Interviewer: Which surface of the target does this antibody Fv cover?

Designer: It covers an arginine- and lysine-rich helix, with neighbouring strand, loop and helical residues, on the CRISPR-associated endoribonuclease Cas2 of a Saprospiraceae bacterium.

Interviewer: Here is the target sequence: MMNYFVSYDISSDRLRNRAAKTLLRLGCRRVQKSVFFAADYTPKELARLKDELHRLLYDHSEPTDSVLCIPVPRNHLPEVVWIGENEAYHQALQKEYSWLA

And the starting Fv: VH: QVQLQQSGPGLVKPSQTLSLTCGISGDSSDIIFSMWNWLRQSPSRGLEWLGRTYMQEPDLNDYAVSMKSRITINPDTSRNQFSLQLNSVTPEDTAVYYCARAAPIGSRGFGKAIDVWGRGTLVTVSS VL: QSVLTQPPSASGTPGQRVTISCSGSSSNTGYIDFNWYQQVPGKPPKLLIYYDDSRPSGVSDRFSGSKSGTSASLAISGLQSEDEADYYCEAYDSDTDAVVFGGGTKLTVL

Here is the predicted structure of the unmutated complex.
């Protein structure tokens, strides 16, 4: 299993909202406006996430639209540094690595 | 374990607004990170999905295409509740109304499936 | 509107295998992640199958789901009298972000 930060840069408001809904349905938690966290993904779950994001961007994306999936091993999660004031985002991230103790 | 408790009036007059509330008890992370749905069931129309809220993402609410002009679902995270408002009701809106949870896809849930259902509330729309 | 078609009824005798179909329209390309629910009279639906073919814990392995193209199927092996209920299929419509239910199938155990 592996953890991922999923970051998107999408021009259209409509397509951004659909990306967020897709990631929420796939079990990701929002940690910034355009960044989600996928905890404990299997290779099959990552393949599903990639497939749904490919479909999302297929016909209606701009050339500059992208999604980046950044792997984070479980033992590196305590090294993630959070700086900000959004308590919901901070709490979403803290829930994920508090399970590692 | 998540448990759902529905409340609201069982009789509503035509042209008025139907209002129902669903209280949620359970772990706070289960409440925040689940999808929360309203559905209804009647003999003539069967089982219908009405809409969902993402609790902390109210701008992302989804509604059935046929209901979009009349429906509002409001999360209330401070009370662990979410409500349904359905405007301009007619006798065709008479049904048993359910609130329900859908867990997100992943090793911890049942995907997009609706895995916890309220007991249902019969709402009759009649003069 | 129901765009998922189920037979209105099905029947079998104890010990038989029964299947219940769930068909999308011929132009359906947006329906994904089929789920199945059992409903006994007077109770809310209960999840039987999710994500096309997965079972929740506590659901008998006599229940199985499958998908082929735009259609899904629920199979019940070793039919028992307690399986007499209504069965609903459900899919996610990825084009509208909506949840769509079939019309339901009343299963009778003879």
């Amino acid at each position: 299993m592996m953890n991922y930060f999923v970051s998107y840069d999408i021009s259209s408001d409509r397509l951004r909202n659909r990306a967020a809904k897709t990631l929420l349905r796939l079990g990701c938690r929002r940690v910034q406006k355009s960044v989600f966290f996928a905890a404990d993904y299997t290779p099959k779950e990552l393949a599903r996430l990639k497939d749904e994001l490919h479909r999302l961007l297929y016909d209606h994306s701009e050339p500059t639209d992208s999604v980046l999936c950044i792997p984070v091993p479980r033992n590196h999660l305590p090294e993630v540094v959070w700086i900000g004031e959004n308590e919901a985002y901070h709490q979403a991230l803290q829930k994920e690595y508090s399970w590692l103790a | 374990q998540v448990q759902l408790q529905q409340s609201g009036p069982g009789l509503v007059k035509p042209s008025q607004t139907l209002s129902l509330t669903c209280g949620i008890s359970g772990d706070s992370s289960d409440i925040i990170f689940s999808m929360w749905n309203w559905l209804r069931q009647s003999p003539s129309r069967g089982l219908e999905w009405l809409g969902r809220t993402y609790m902390q993402e109210p701008d992302l609410n989804d509604y059935a295409v046929s209901m979009k002009s009349r429906i509002t679902i409001n999360p209330d995270t401070s009370r662990n509740q979410f409500s349904l408002q359905l405007n301009s009701v007619t006798p065709e809106d008479t049904a048993v109304y359910y609130c329900a949870r859908a867990a997100p896809i992943g090793s911890r849930g049942f995907g997009k499936a609706i895995d916890v259902w309220g007991r249902g509330t019969l709402v009759t729309v009649s003069s | 509107q129901s765009v998922l078609t189920q037979p209105p009824s099905a029947s079998g005798t104890p010990g038989q295998r029964v299947t219940i179909s769930c068909s999308g329209s011929s132009s359906n390309t947006g329906y994904i992640d089929f789920n199945w629910y059992q409903q006994v009279p007077g109770k809310p639906p209960k999840l039987l199958i999710y994500y096309d073919d997965s079972r929740p814990s506590g659901v008998s392995d006599r229940f199985s789901g499958s998908k082929s193209g735009t259609s899904a199927s629920l199979a019940i092996s070793g039919l028992q009298s307690e399986d007499e209920a209504d069965y609903y299929c459900e899919a996610y419509d990825s084009d509208t972000d909506a949840v769509v239910f079939g019309g339901g199938t009343k299963l009778t155990v003879l």

How should we read the structures and residue names?

Designer: All structures and effects come from computation, not from laboratory measurement. H: and L: mark the binder's heavy and light chains, and unprefixed residues belong to the target. Numbering is sequential along each chain.

Interviewer: The first step pairs L:D33E with L:S94D. What do the original residues touch?

Designer: L:Asp33 in CDR-L1 forms a salt bridge with Arg48 but lies near the like-charged Glu52. L:Ser94 in CDR-L3 makes a backbone hydrogen bond to Arg18. Predicted affinity is about unchanged by the pair, so the starting design remains the current lead. L:Asp94 keeps that bond and adds a salt bridge to Arg55, while L:Glu33 has no lasting contact. Gain and loss may cancel.

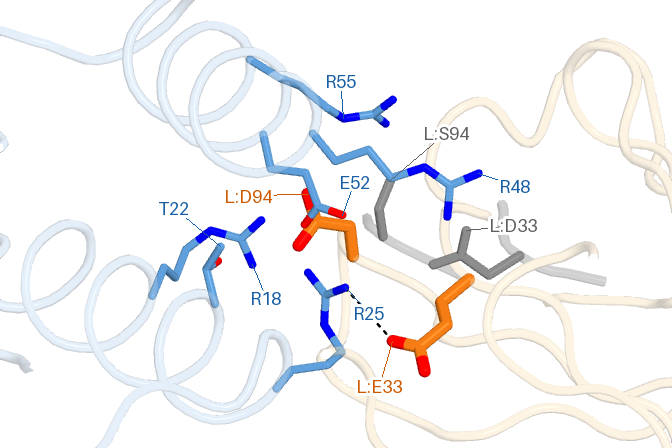
L:S94D and L:D33E near Arg18, Arg48, Glu52 and Arg55, with old side chains gray, new ones orange and target residues blue. Throughout, dashed lines are the polar contacts of just the one model drawn; the description keeps to bonds found in a majority of the models.

Interviewer: What about L:D33R with L:Y51R?

Designer: These replace the aspartate paired with Arg48 and a CDR-L2 tyrosine that grazes it. Predicted affinity falls sharply, and both are dropped. The complex cannot be modelled reliably, so the new contacts are unknown, though repulsion from Arg48 is plausible.

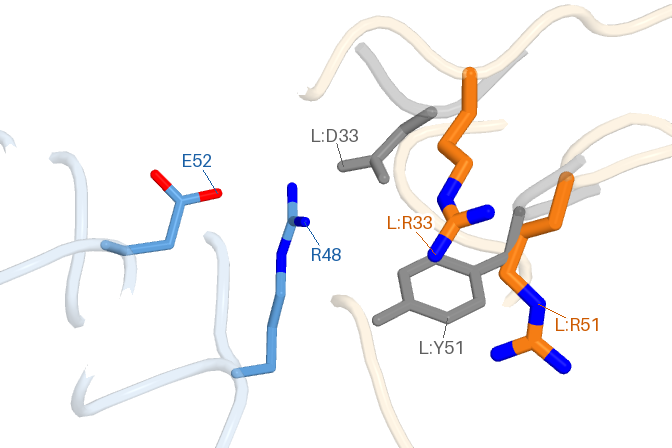
L:D33R and L:Y51R with target Arg48 and Glu52.

Interviewer: How do H:G106N and H:K112L fare in CDR-H3?

Designer: H:Gly106 has no stable contact. H:Lys112 pairs with Glu52 but lies against Arg25, another positive charge. The predicted effect is positive, and this becomes the current lead. The binder shifts, and L:Tyr92 loses its hydrogen bond to Arg25. H:Asn106 brushes Leu26, Gly27, Ala39, Tyr41 and Glu45, while H:Leu112 rests against Arg25. Leucine may preserve packing without repulsion, but neither substitution can be credited alone.

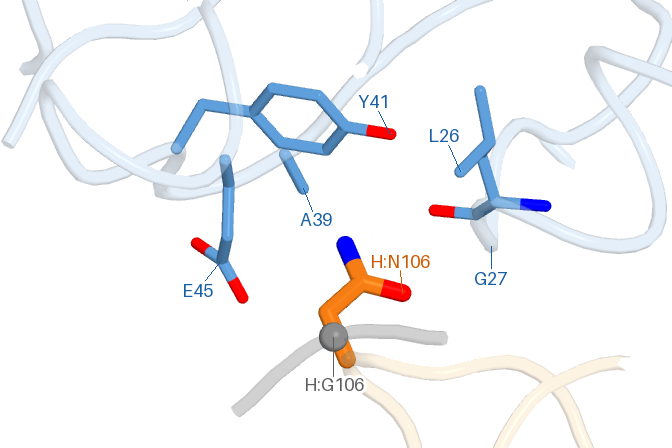
H:G106N with target Leu26, Gly27, Ala39, Tyr41 and Glu45.

Interviewer: What does L:S94P do?

Designer: It replaces the serine whose backbone bonds to Arg18. The predicted effect is neutral, so serine stays. Proline makes the same bond, which apparently depends little on the side chain.

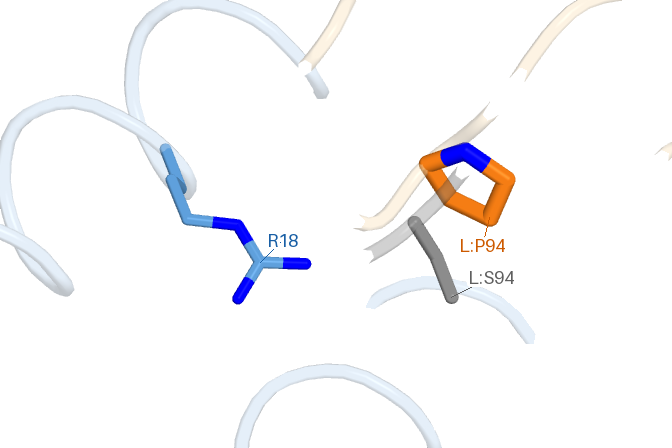
L:S94P beside target Arg18.

Interviewer: And H:L60R, in CDR-H2?

Designer: H:Leu60 nestles against Asn17 and Lys21. The predicted effect is strongly negative, and leucine is retained. Arginine hydrogen-bonds to Asn17 but brings its charge close to Arg30, and H:Tyr54 loses its packing against Lys21. Repulsion and lost packing probably outweigh the new bond.

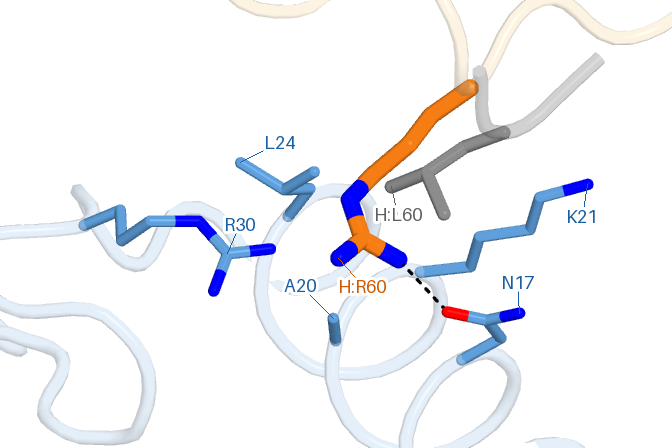
H:L60R among target Asn17, Lys21, Leu24 and Arg30.

Interviewer: L:Y92F removes a hydroxyl in CDR-L3. What follows?

Designer: In the current lead, L:Tyr92 lies against Arg25 without hydrogen-bonding to it. Predicted affinity rises, and the substitution is carried forward. Phenylalanine keeps the packing, while H:Tyr54 gains both packing and a hydrogen bond with Arg25. Removing the hydroxyl may let this arginine settle better between the chains, even though the positive H:Arg52 is now nearby.

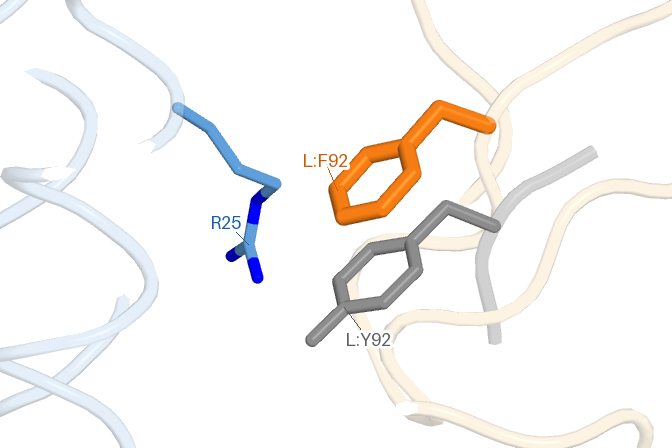
L:Y92F beside target Arg25.

Interviewer: The next step combines H:S29L and H:S107G. Where are those serines?

Designer: H:Ser29 in CDR-H1 has no persistent contact at this stage, and H:Ser107 in CDR-H3 hydrogen-bonds to Arg29. Together the substitutions have a negative predicted effect and are set aside. H:Leu29 reaches Gln91 and Lys95, but glycine loses the Arg29 bond. The binder moves, gaining contacts through H:Phe33 and H:Arg108 while losing some packing at Leu24, Arg25 and Leu26. Peripheral contacts may be poor compensation for central ones.

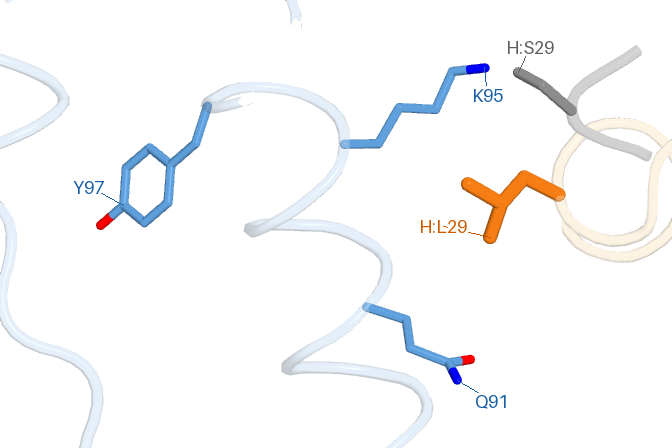
H:S29L with target Gln91, Lys95 and Tyr97.

Interviewer: What happens with H:F33L?

Designer: This CDR-H1 phenylalanine leans on Arg29. Predicted affinity holds about level, leaving the current lead in place. Leucine also covers Arg29, and H:Ile105 gains contact with Glu45. An aromatic ring seems dispensable here.

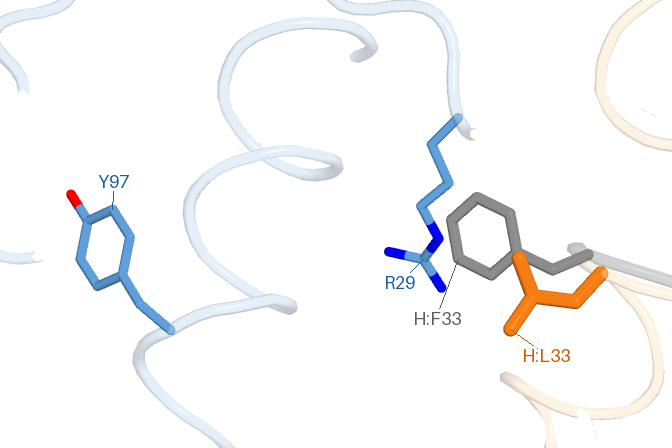
H:F33L with target Arg29 and Tyr97.

Interviewer: And L:I32W together with L:D97N?

Designer: L:Ile32 in CDR-L1 skims Arg48 and Glu52, and L:Asp97 in CDR-L3 forms salt bridges with Arg18, Lys21 and Arg25. Predicted affinity falls, so neither is kept. Tryptophan finds no stable partner, and asparagine only grazes those basic residues. The binder shifts, and H:Tyr54 lets go of Arg25. Either added bulk or lost charge could be responsible, and this step cannot separate them.

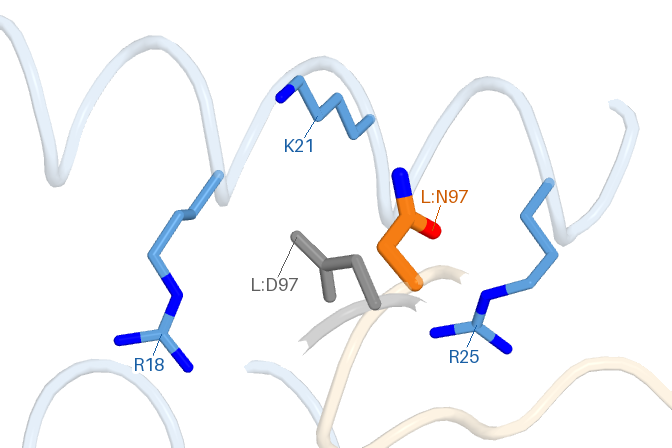
L:D97N with target Arg18, Lys21 and Arg25.

Interviewer: Back in CDR-H3, what comes of H:P104S with H:R108K?

Designer: H:Pro104 sits against Leu26 and Gly27, while H:Arg108 has no consistent contact. The predicted effect is negative, and the current lead stands. Lysine pairs with Glu45 and hydrogen-bonds to the Asp40 backbone, but serine loses the proline's packing. As the binder repositions, Arg25 loses its contact with H:Met35 and its hydrogen bond with H:Tyr54. The rigid proline may help seat the loop, though its role is not isolated.

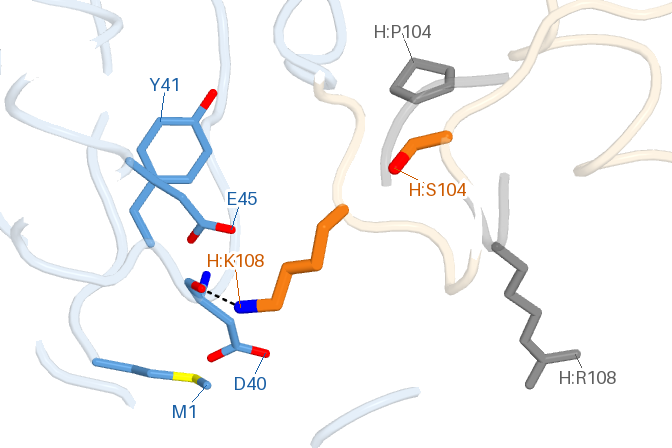
H:R108K and H:P104S near target Met1, Asp40, Tyr41 and Glu45, with the old binder overlaid on the new pose.

Interviewer: How does H:Y54K turn out?

Designer: This CDR-H2 tyrosine spans Lys21, Leu24 and Arg25, and hydrogen-bonds to Arg25. With lysine, predicted affinity falls, so tyrosine stays. Of those contacts only Leu24 remains, and the binder shifts, taking H:Met35 off Arg25 and H:Pro104 off Leu26. A flexible positive side chain probably suits this basic helix less than a broad neutral ring.

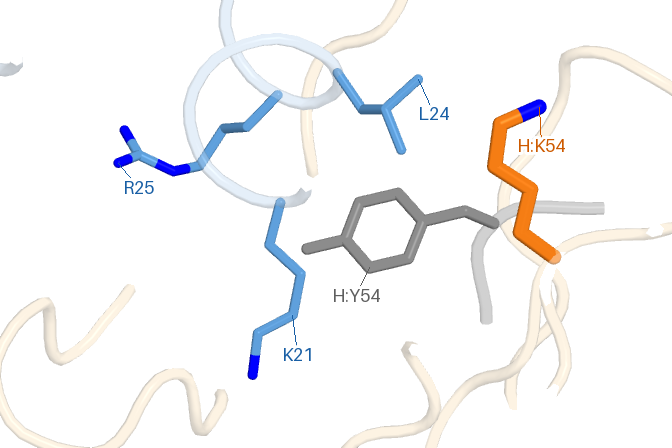
H:Y54K with target Lys21, Leu24 and Arg25.

Interviewer: What about L:D97N by itself?

Designer: It again removes the charge paired with Arg18, Lys21 and Arg25. Predicted affinity scarcely moves, and the current lead is unchanged. Asparagine touches Lys21 and Arg25 lightly, and H:Tyr54 loses Arg25. Meanwhile H:Arg52 is no longer near that arginine, and H:Phe33 gains Ala92. The contacts do not readily explain why losing salt bridges costs so little. The earlier paired loss therefore points to L:I32W, alone or in combination.

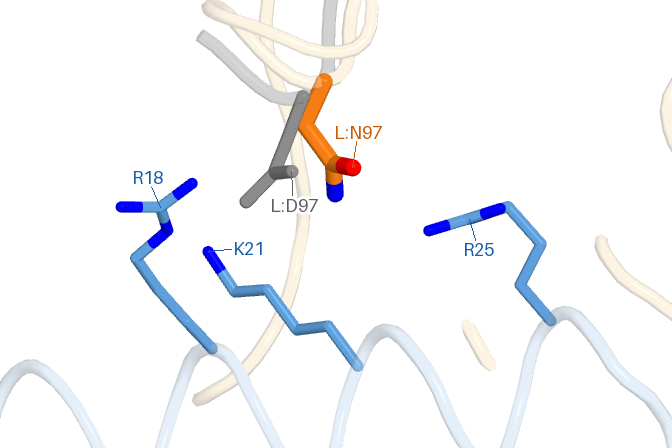
L:D97N beside target Arg18, Lys21 and Arg25.

Interviewer: What is the result of L:F92I with L:T96I?

Designer: L:Phe92 rests against Arg25, and L:Thr96, in the same loop, brushes Arg18. The pair has a negative predicted effect and is discarded. Neither isoleucine maintains a target contact, and H:Tyr54 loses its hold on Arg25. A shorter, branched side chain may fail to fill the ring's space, although L:T96I could contribute.

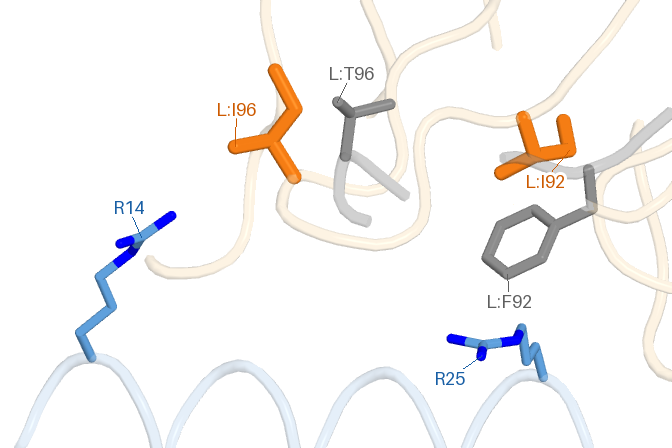
L:F92I and L:T96I with target Arg14 and Arg25.

Interviewer: And L:S94P combined with L:D97E?

Designer: L:Ser94 now hydrogen-bonds to Arg55 as well as making its backbone bond to Arg18. L:Asp97 bridges to Arg18, Lys21 and Arg25. Predicted affinity rises, making this the current lead. Proline retains the backbone bond and lies against Arg55. Glutamate keeps the salt bridges and adds packing against Arg18, while H:Ile105 meets Glu45. Since proline alone is neutral on an earlier lead, glutamate's longer reach may matter, but the gain belongs to the pair.

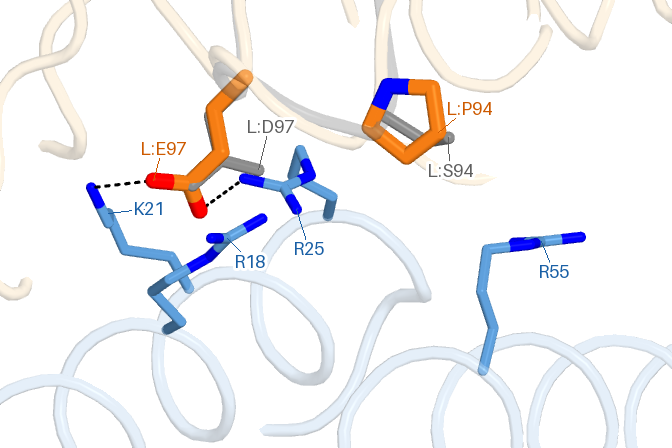
L:D97E and L:S94P with target Arg18, Lys21, Arg25 and Arg55.

Interviewer: What does L:F92D do?

Designer: It exchanges the ring lying against Arg25 for an acid. The predicted effect is negative, so phenylalanine remains. Despite its complementary charge, aspartate forms no lasting contact. CDR-H3 contacts also change: H:Ile105 trades Glu45 for Arg25, Leu26 and Arg48, H:Pro104 leaves Leu26, and H:Asn106 loses its bond to Gly27. As with isoleucine, the missing ring surface is a likely cause.

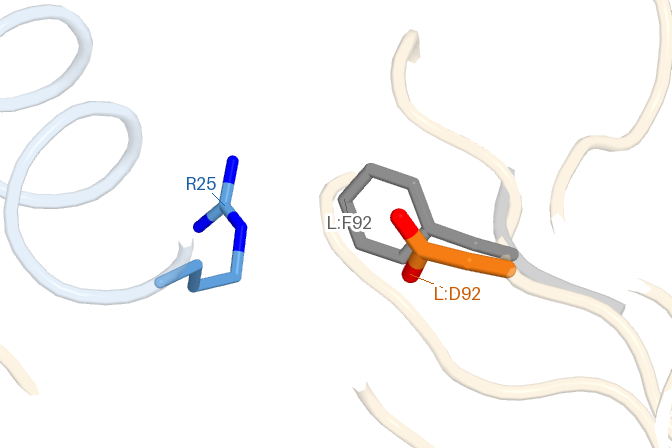
L:F92D beside target Arg25.

Interviewer: Which design is best overall?

Designer: The one carrying H:G106N, H:K112L, L:Y92F, L:S94P and L:D97E. Its predicted affinity is far above the starting design's, and its interface is modelled with confidence.

Its sequence is: VH: QVQLQQSGPGLVKPSQTLSLTCGISGDSSDIIFSMWNWLRQSPSRGLEWLGRTYMQEPDLNDYAVSMKSRITINPDTSRNQFSLQLNSVTPEDTAVYYCARAAPINSRGFGLAIDVWGRGTLVTVSS VL: QSVLTQPPSASGTPGQRVTISCSGSSSNTGYIDFNWYQQVPGKPPKLLIYYDDSRPSGVSDRFSGSKSGTSASLAISGLQSEDEADYYCEAFDPDTEAVVFGGGTKLTVL

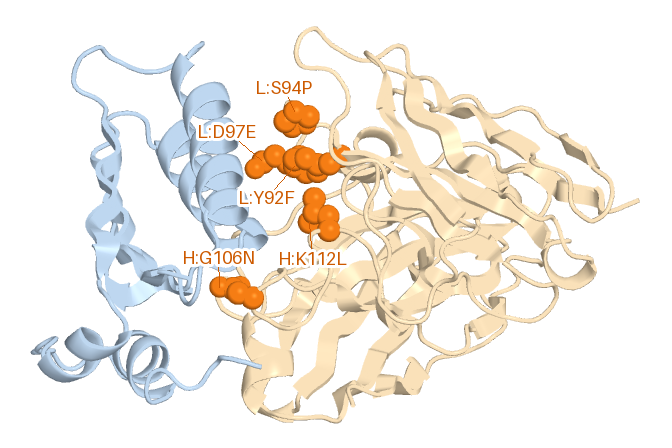
The whole final complex, with the target pale blue, the binder pale orange and side chains that differ from the start as orange spheres.

Interviewer: So what does this target want from a binder?

Designer: The predictions favor uncharged packing around Arg25, supplied by H:Met35, H:Tyr54, H:Leu112 and L:Phe92, with aromatic rings preferred at H:54 and L:92. Acids meet the surrounding positive charges: L:Glu97 reaches Arg18, Lys21 and Arg25, H:Asp62 joins it at Lys21 and Arg25, H:Glu57 pairs with Arg30, and L:Asp33 with Arg48. Salt bridges alone, however, are an unreliable guide to predicted affinity.

In CDR-H3, the favored design has H:Pro104 against Leu26 and Gly27, and H:Asn106 bonding to the backbones of Gly27 and Ala39. Leucine suits H:60, while H:33 accepts phenylalanine or leucine, and L:94 serine or proline.

The predictions disfavor positive charges at H:54 or H:60, paired arginines near Arg48, and small replacements for the L:92 ring. They also argue against gaining peripheral contacts at the expense of packing along Leu24, Arg25 and Leu26.